User: The target is coenzyme PQQ synthesis protein D (PqqD) from Intrasporangiaceae: MKVQRWEATDELLRDGEAAILIRGNVVRLTELSTVIYLLTDRAIDVRDLADQLESRFGVPTDDSTLRKTNDAVAELIRYGILRRA

The starting nanobody, numbered sequentially, is: QVQLVESGGGLVQPGGSLRLSCAASGFSSWISFLAWFRQAPGKEREGVSWLSTSSGSTTYVDSVKDRFTISRHNANNTVYLQMNMLKPEDTAIYYCAAFWSVVDTFSEDDVDYWGQGTQVTVSS

The predicted pose of the binder on its target:
Amino acid sequence: MKVQRWEATDELLRDGEAAILIRGNVVRLTELSTVIYLLTDRAIDVRDLADQLESRFGVPTDDSTLRKTNDAVAELIRYGILRRA
Amino acid sequence: QVQLVESGGGLVQPGGSLRLSCAASGFSSWISFLAWFRQAPGKEREGVSWLSTSSGSTTYVDSVKDRFTISRHNANNTVYLQMNMLKPEDTAIYYCAAFWSVVDTFSEDDVDYWGQGTQVTVSS
């Protein structure tokens, strides 16, 4: 599966965490999801995304990197930050 | 495997102070927040304070603002709750909690890991 971020109306990066203005809403991202946002400026396969997240954040506790990355992507799609590409 | 172990609870007089500790182990960098919750007798568990693991920013519920301070020792993943000017209303079991989130918002429903709790009793 490939994913890509939506074009935001505005972005503010502060202390490694982004605030995204998209469709009239401000969404504050955590550090991990800010990295996801930065890596999804073009479409990326979720497996490749998981590899990059593992390189930066290590393996998630009690879960696989791929499964946790899929969970993060699903939530970010629900918030309107990412889309399937 | 994740473990959260609270300590430092006890009996204290009104106006007194206690410092709670939570030793956290088995975590990866995927955890976004560390928090303290409490549950008073006959009441629902409520959030008290939480700390972002990336920015270090801290948040407090209004009832404990200016009396409680959350802090963290990064080297050993220990989180503290310094409780000053304690009131009988602060009597509760205090729980350490850890959770992951994609957004910087707080919800009890998002908690992934709970400690076993430590009793704090404020009584004259």

Model: All structures and changes in binding described here are predictions, not measurements.

User: What does Ser28Asn with Phe99Tyr do to the nanobody?

Model: The mutant is predicted to be neutral, so the starting design remains the template. In CDR1, Ser28 packs against target Pro60 and hydrogen-bonds to Thr61, whereas Asn28 bonds to the backbone of target Val59, apparently a fair exchange. Neither residue at CDR3 position 99 keeps hold of the target.

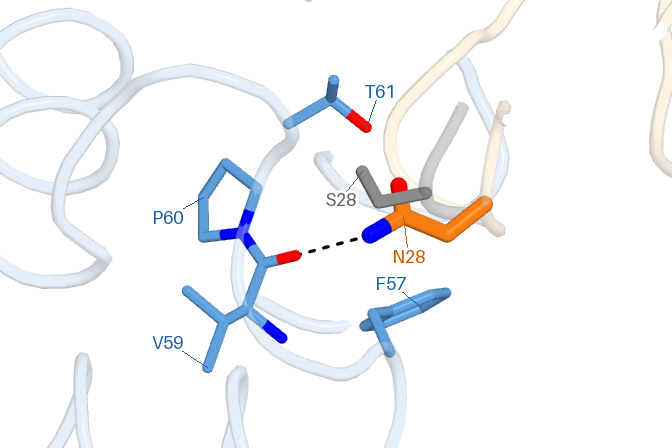
Ser28Asn near target Val59, Pro60 and Thr61, with the old side chain gray, the new one orange and target residues blue. Only one of the repeated predictions is pictured each time, with dashes for its possible hydrogen bonds; the text counts only contacts that most of the models share.

User: And Ser29Gly with Tyr113Lys?

Model: Predicted affinity is about the same, and the template stays. Ser29 rests against target Phe57, and glycine replaces that contact with a hydrogen bond between backbones. In CDR3, Tyr113 only grazes target Thr61 and Asp62, so little seems lost when lysine makes no lasting contact.

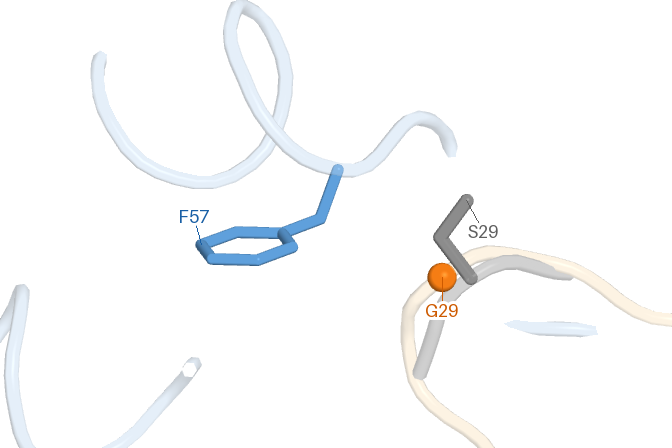
Ser29Gly beside target Phe57.

User: How about Ser28Glu with Asp104Met?

Model: The pair is predicted to be neutral and is not kept. Glu28 lies against target Thr61 without serine's hydrogen bonds. In CDR3, Asp104 forms a salt bridge with target Arg28 but sits near the like-charged Glu17. Methionine removes both attraction and repulsion, keeps the backbone bond to Arg28, and packs along target Arg28, Leu29 and Thr30.

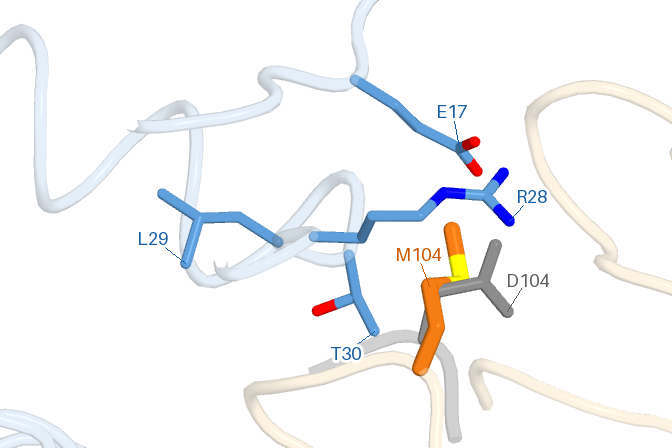
Asp104Met among target Glu17, Arg28, Leu29 and Thr30.

User: What about Asp104Ala alone?

Model: The modelled interface holds level, leaving the template unchanged. Even alanine keeps the backbone bond and packing with target Arg28. The salt bridge looks dispensable, perhaps because repulsion from target Glu17 offsets it.

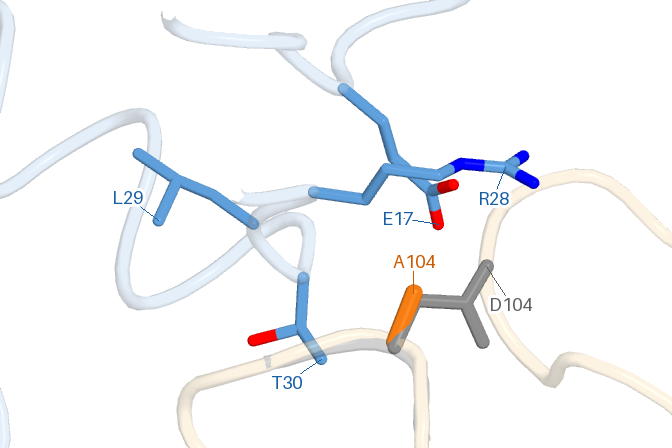
Asp104Ala near target Glu17 and Arg28.

User: What happens with Ser52Lys and Asp104Glu?

Model: Predicted affinity is higher, and this mutant becomes the template. In CDR2, Ser52 hardly reaches target Glu17, while the long, positive lysine forms a salt bridge with it. Glu104 keeps the backbone bond and packing with target Arg28, without the earlier salt bridge or repulsion. Better charge matching around Glu17 is a plausible reason, though the swaps cannot be credited separately.

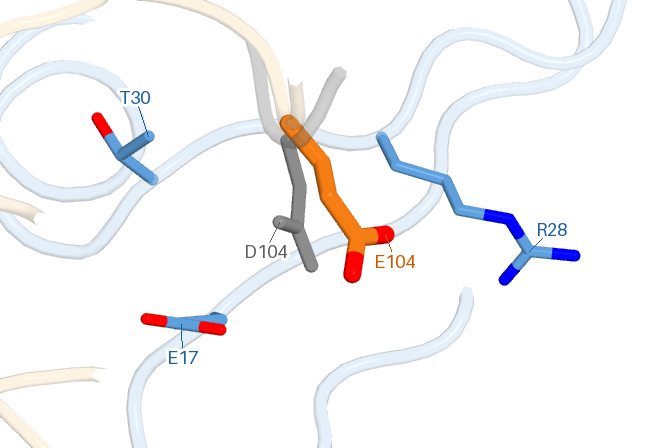
Asp104Glu near target Glu17, Arg28 and Thr30.

User: And Val102Ile with Tyr113Met?

Model: The modelled interface deteriorates sharply, so neither is kept. CDR3's Val102 nestles among target Ser33, Ala72, Glu75, Leu76 and Tyr79, with its backbone bonded to Thr30 and Ser33. Isoleucine retains all of this, Met113 skims target Thr61, and Glu104 now sits near target Glu17. These contacts hardly explain so large a drop. Isoleucine may crowd a snug pocket, but its effect is not isolated.

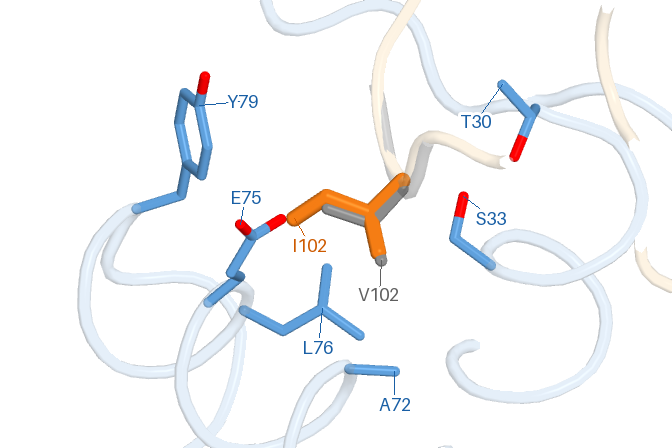
Val102Ile among target Ser33, Ala72, Glu75, Leu76 and Tyr79.

User: What do Gly26Gln and Ser28Ala do?

Model: They are predicted to be neutral, and the template stands. Both CDR1 positions lose their backbone bonds to target Thr61, and position 28 leaves Pro60. The nanobody's Ser29 lets go of target Phe57 and bonds to Val59 and Thr61 instead, suggesting that this loop can compensate by rearranging.

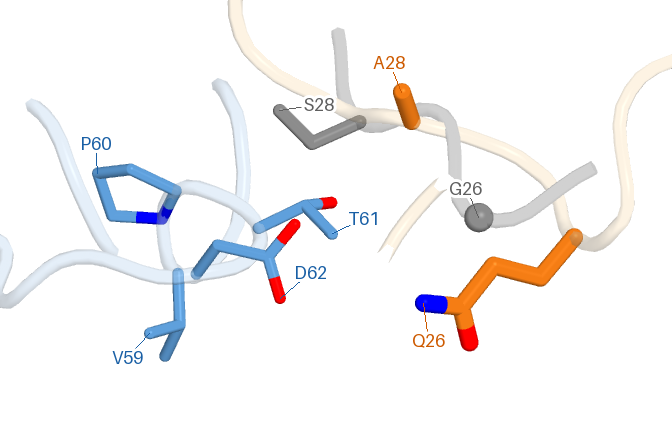
Ser28Ala and Gly26Gln along target Val59, Pro60, Thr61 and Asp62.

User: How does Phe27Leu with Ser29Asn fare?

Model: The modelled interface improves, and both swaps join the template. Leu27 only brushes target Thr61, as phenylalanine does, and Asn29 rests on target Phe57, as serine does. The contacts do not explain the gain or show which swap matters.

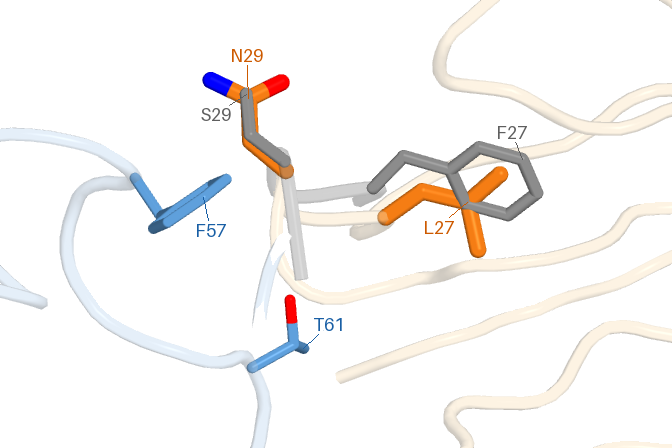
Ser29Asn and Phe27Leu near target Phe57 and Thr61.

User: What about Val103Ile with Tyr113Leu?

Model: Predicted affinity is much lower, and the mutant is set aside. In CDR3, Ile103 packs against target Val27 and Tyr79 just as valine does, while Leu113 loses tyrosine's faint contact. Extra bulk at 103 could be responsible, but the contacts do not show it, and the swap at 113 may contribute.

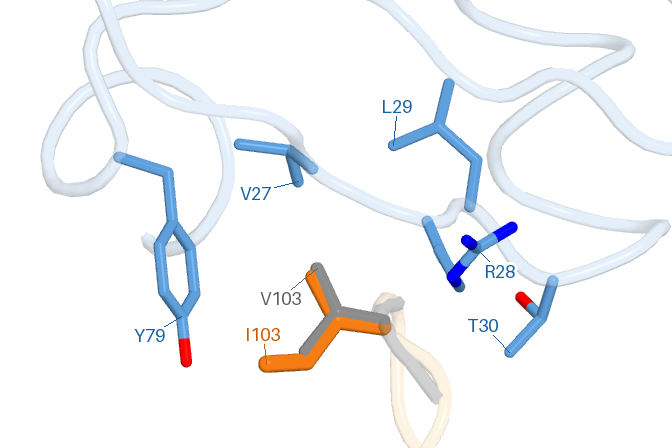
Val103Ile near target Val27 and Tyr79.

User: And Phe33Tyr?

Model: This swap is predicted to be beneficial and enters the template. Either ring at this CDR1 position only grazes target Thr30, and the added hydroxyl makes no evident bond to the target. The nanobody's Ser28 gains packing against target Thr61, so the effect may be indirect, through the loop's shape.

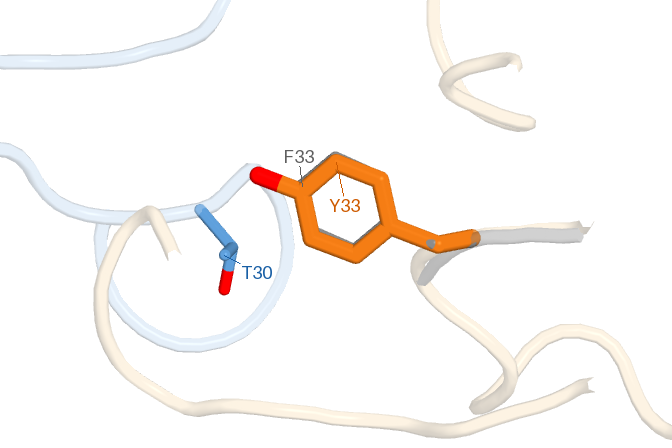
Phe33Tyr beside target Thr30.

User: What does Trp30Leu do?

Model: It is predicted to be strongly deleterious, so tryptophan stays. CDR1's Trp30 packs against target Leu32, Leu53, Phe57, Pro60, Thr65 and Lys68, and hydrogen-bonds to the backbone of Gly58. With leucine, the nanobody cannot be placed reliably on the target. Leucine is probably too small for this largely hydrophobic site, and it lacks the indole's hydrogen-bond donor.

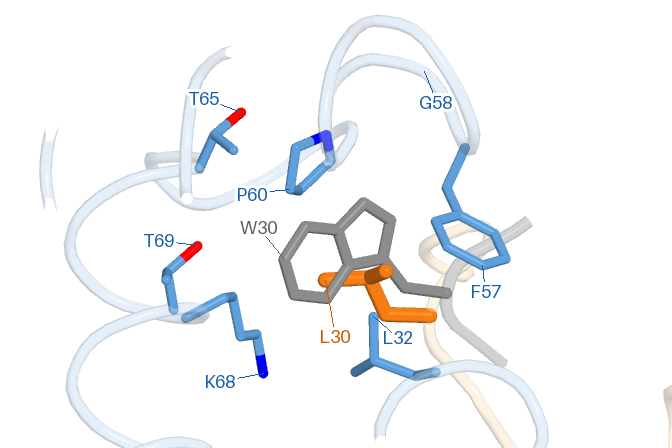
Trp30Leu near target Leu32, Phe57, Gly58, Pro60, Thr65 and Lys68.

User: How about Ser32Asn with Lys52Asp?

Model: Predicted affinity is lower, and the template is retained. In CDR1, Asn32 turns a glancing contact with target Thr30 into packing and a hydrogen bond. Asp52, however, replaces the salt bridge to target Glu17 with a like charge, and the nanobody's Ser54 shifts its hydrogen bond from Glu17 to target Glu31. The charge reversal is the likelier cause, though it is not tested alone.

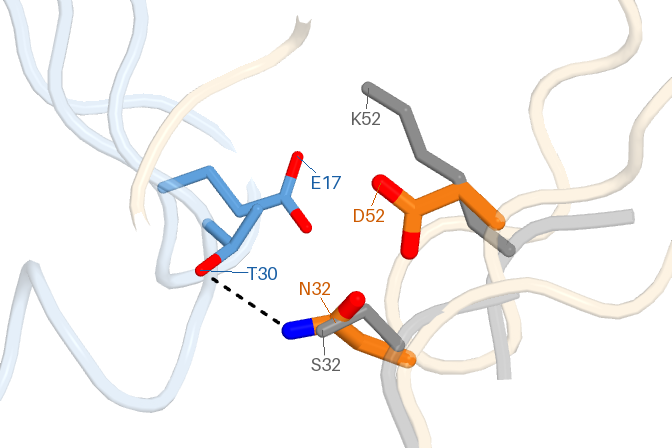
Lys52Asp and Ser32Asn near target Glu17 and Thr30.

User: And Asn29Leu?

Model: The swap is predicted to be neutral and is not adopted. Leucine lies against target Phe57 as asparagine does, while the nanobody's Ser28 loses some contact with target Thr61. A more hydrophobic side chain brings no evident net benefit here.

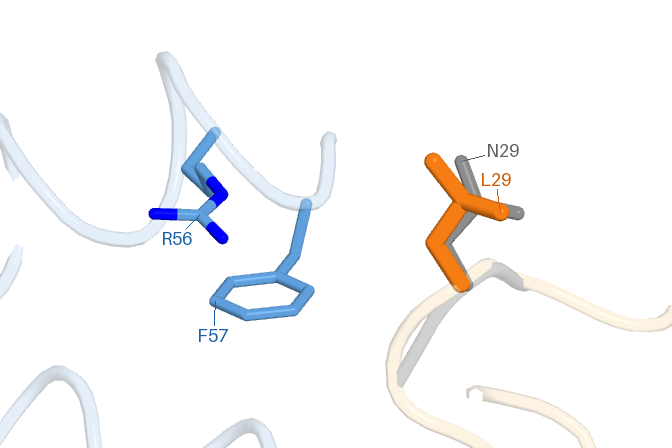
Asn29Leu beside target Arg56 and Phe57.

User: What happens with Asn29Gly and Ser101Gly?

Model: The modelled interface deteriorates, so the template stays. Gly29 trades packing on target Phe57 for a backbone bond, and CDR3's Gly101 keeps serine's backbone bond to target Thr30. Elsewhere, the nanobody's Ser28 loses its hold on target Thr61, and its Glu104 approaches target Glu17. The glycines may loosen the loops, but neither can be blamed individually.

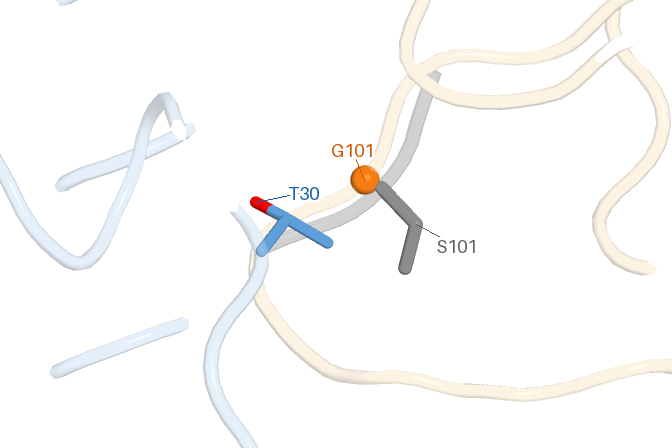
Ser101Gly beside target Thr30.

User: What about Ser32Tyr with Val102Asn?

Model: Together they are predicted to be highly deleterious and are dropped. Tyr32 reaches further than serine, bonding to target Glu17 and packing against Thr30 and Glu31. Asn102 keeps the backbone bonds and adds a hydrogen bond to target Glu75, but loses Tyr79. Placing a polar amide in valine's largely hydrophobic pocket may cost more than the new bonds return, although tyrosine could share the blame.

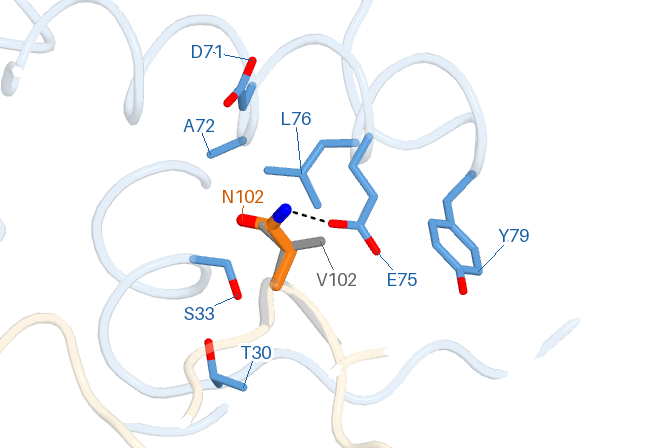
Val102Asn among target Ser33, Ala72, Glu75, Leu76 and Tyr79.

User: And Val102Arg?

Model: Predicted affinity falls steeply, and valine stays. Arginine remains bonded to target Thr30 and gains a salt bridge with Glu75, but gives up Ser33, Ala72, Leu76 and Tyr79. The nanobody's Ser28 also loses target Thr61. A long, charged side chain apparently cannot fill the pocket, and the salt bridge does not compensate.

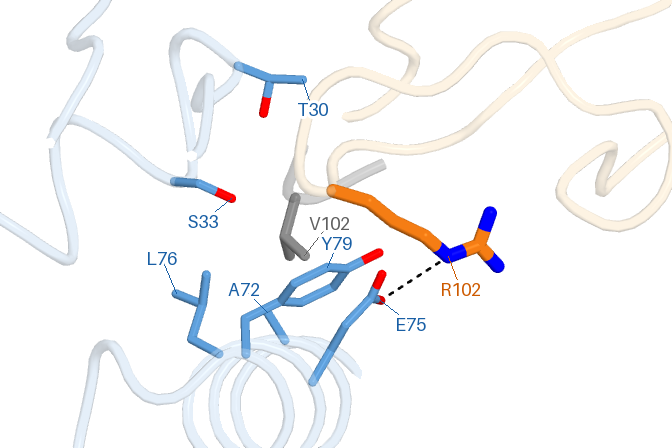
Val102Arg near target Thr30, Ser33, Ala72, Glu75, Leu76 and Tyr79.

User: Which design comes out best, and what does this target want?

Model: The best carries Phe27Leu, Ser29Asn, Phe33Tyr, Ser52Lys and Asp104Glu. It has a confidently modelled interface and much higher predicted affinity than the start. Its sequence is: QVQLVESGGGLVQPGGSLRLSCAASGLSNWISYLAWFRQAPGKEREGVSWLKTSSGSTTYVDSVKDRFTISRHNANNTVYLQMNMLKPEDTAIYYCAAFWSVVETFSEDDVDYWGQGTQVTVSS

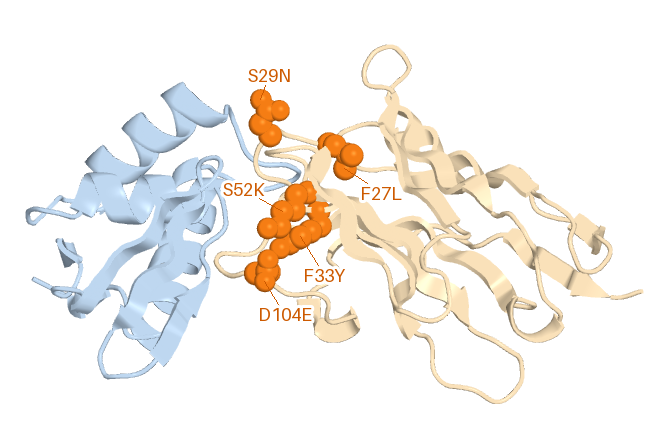
The final complex, with the target pale blue, the nanobody pale orange and side chains that differ from the start as orange spheres.

The predictions favor two hydrophobic anchors: a large aromatic, Trp30, against target Leu32, Leu53 and Phe57, and a compact Val102 among target Ala72, Leu76 and Tyr79. Neighboring Val103 is best left alone. Backbone bonds from nanobody positions 101, 102 and 104 hold CDR3 along target Arg28 and Thr30, while a positive side chain at 52 suits target Glu17.

Nanobody positions 26, 28, 29 and 104 tolerate varied side chains. Tyr33 and the Leu27 and Asn29 pair are favored, though their contacts do not reveal why.

The predictions argue against shrinking Trp30, putting larger or polar residues at 102, facing target Glu17 with an acid at 52, or placing glycines at both 29 and 101. In these models, a new hydrogen bond or salt bridge does not make up for disturbing an anchor.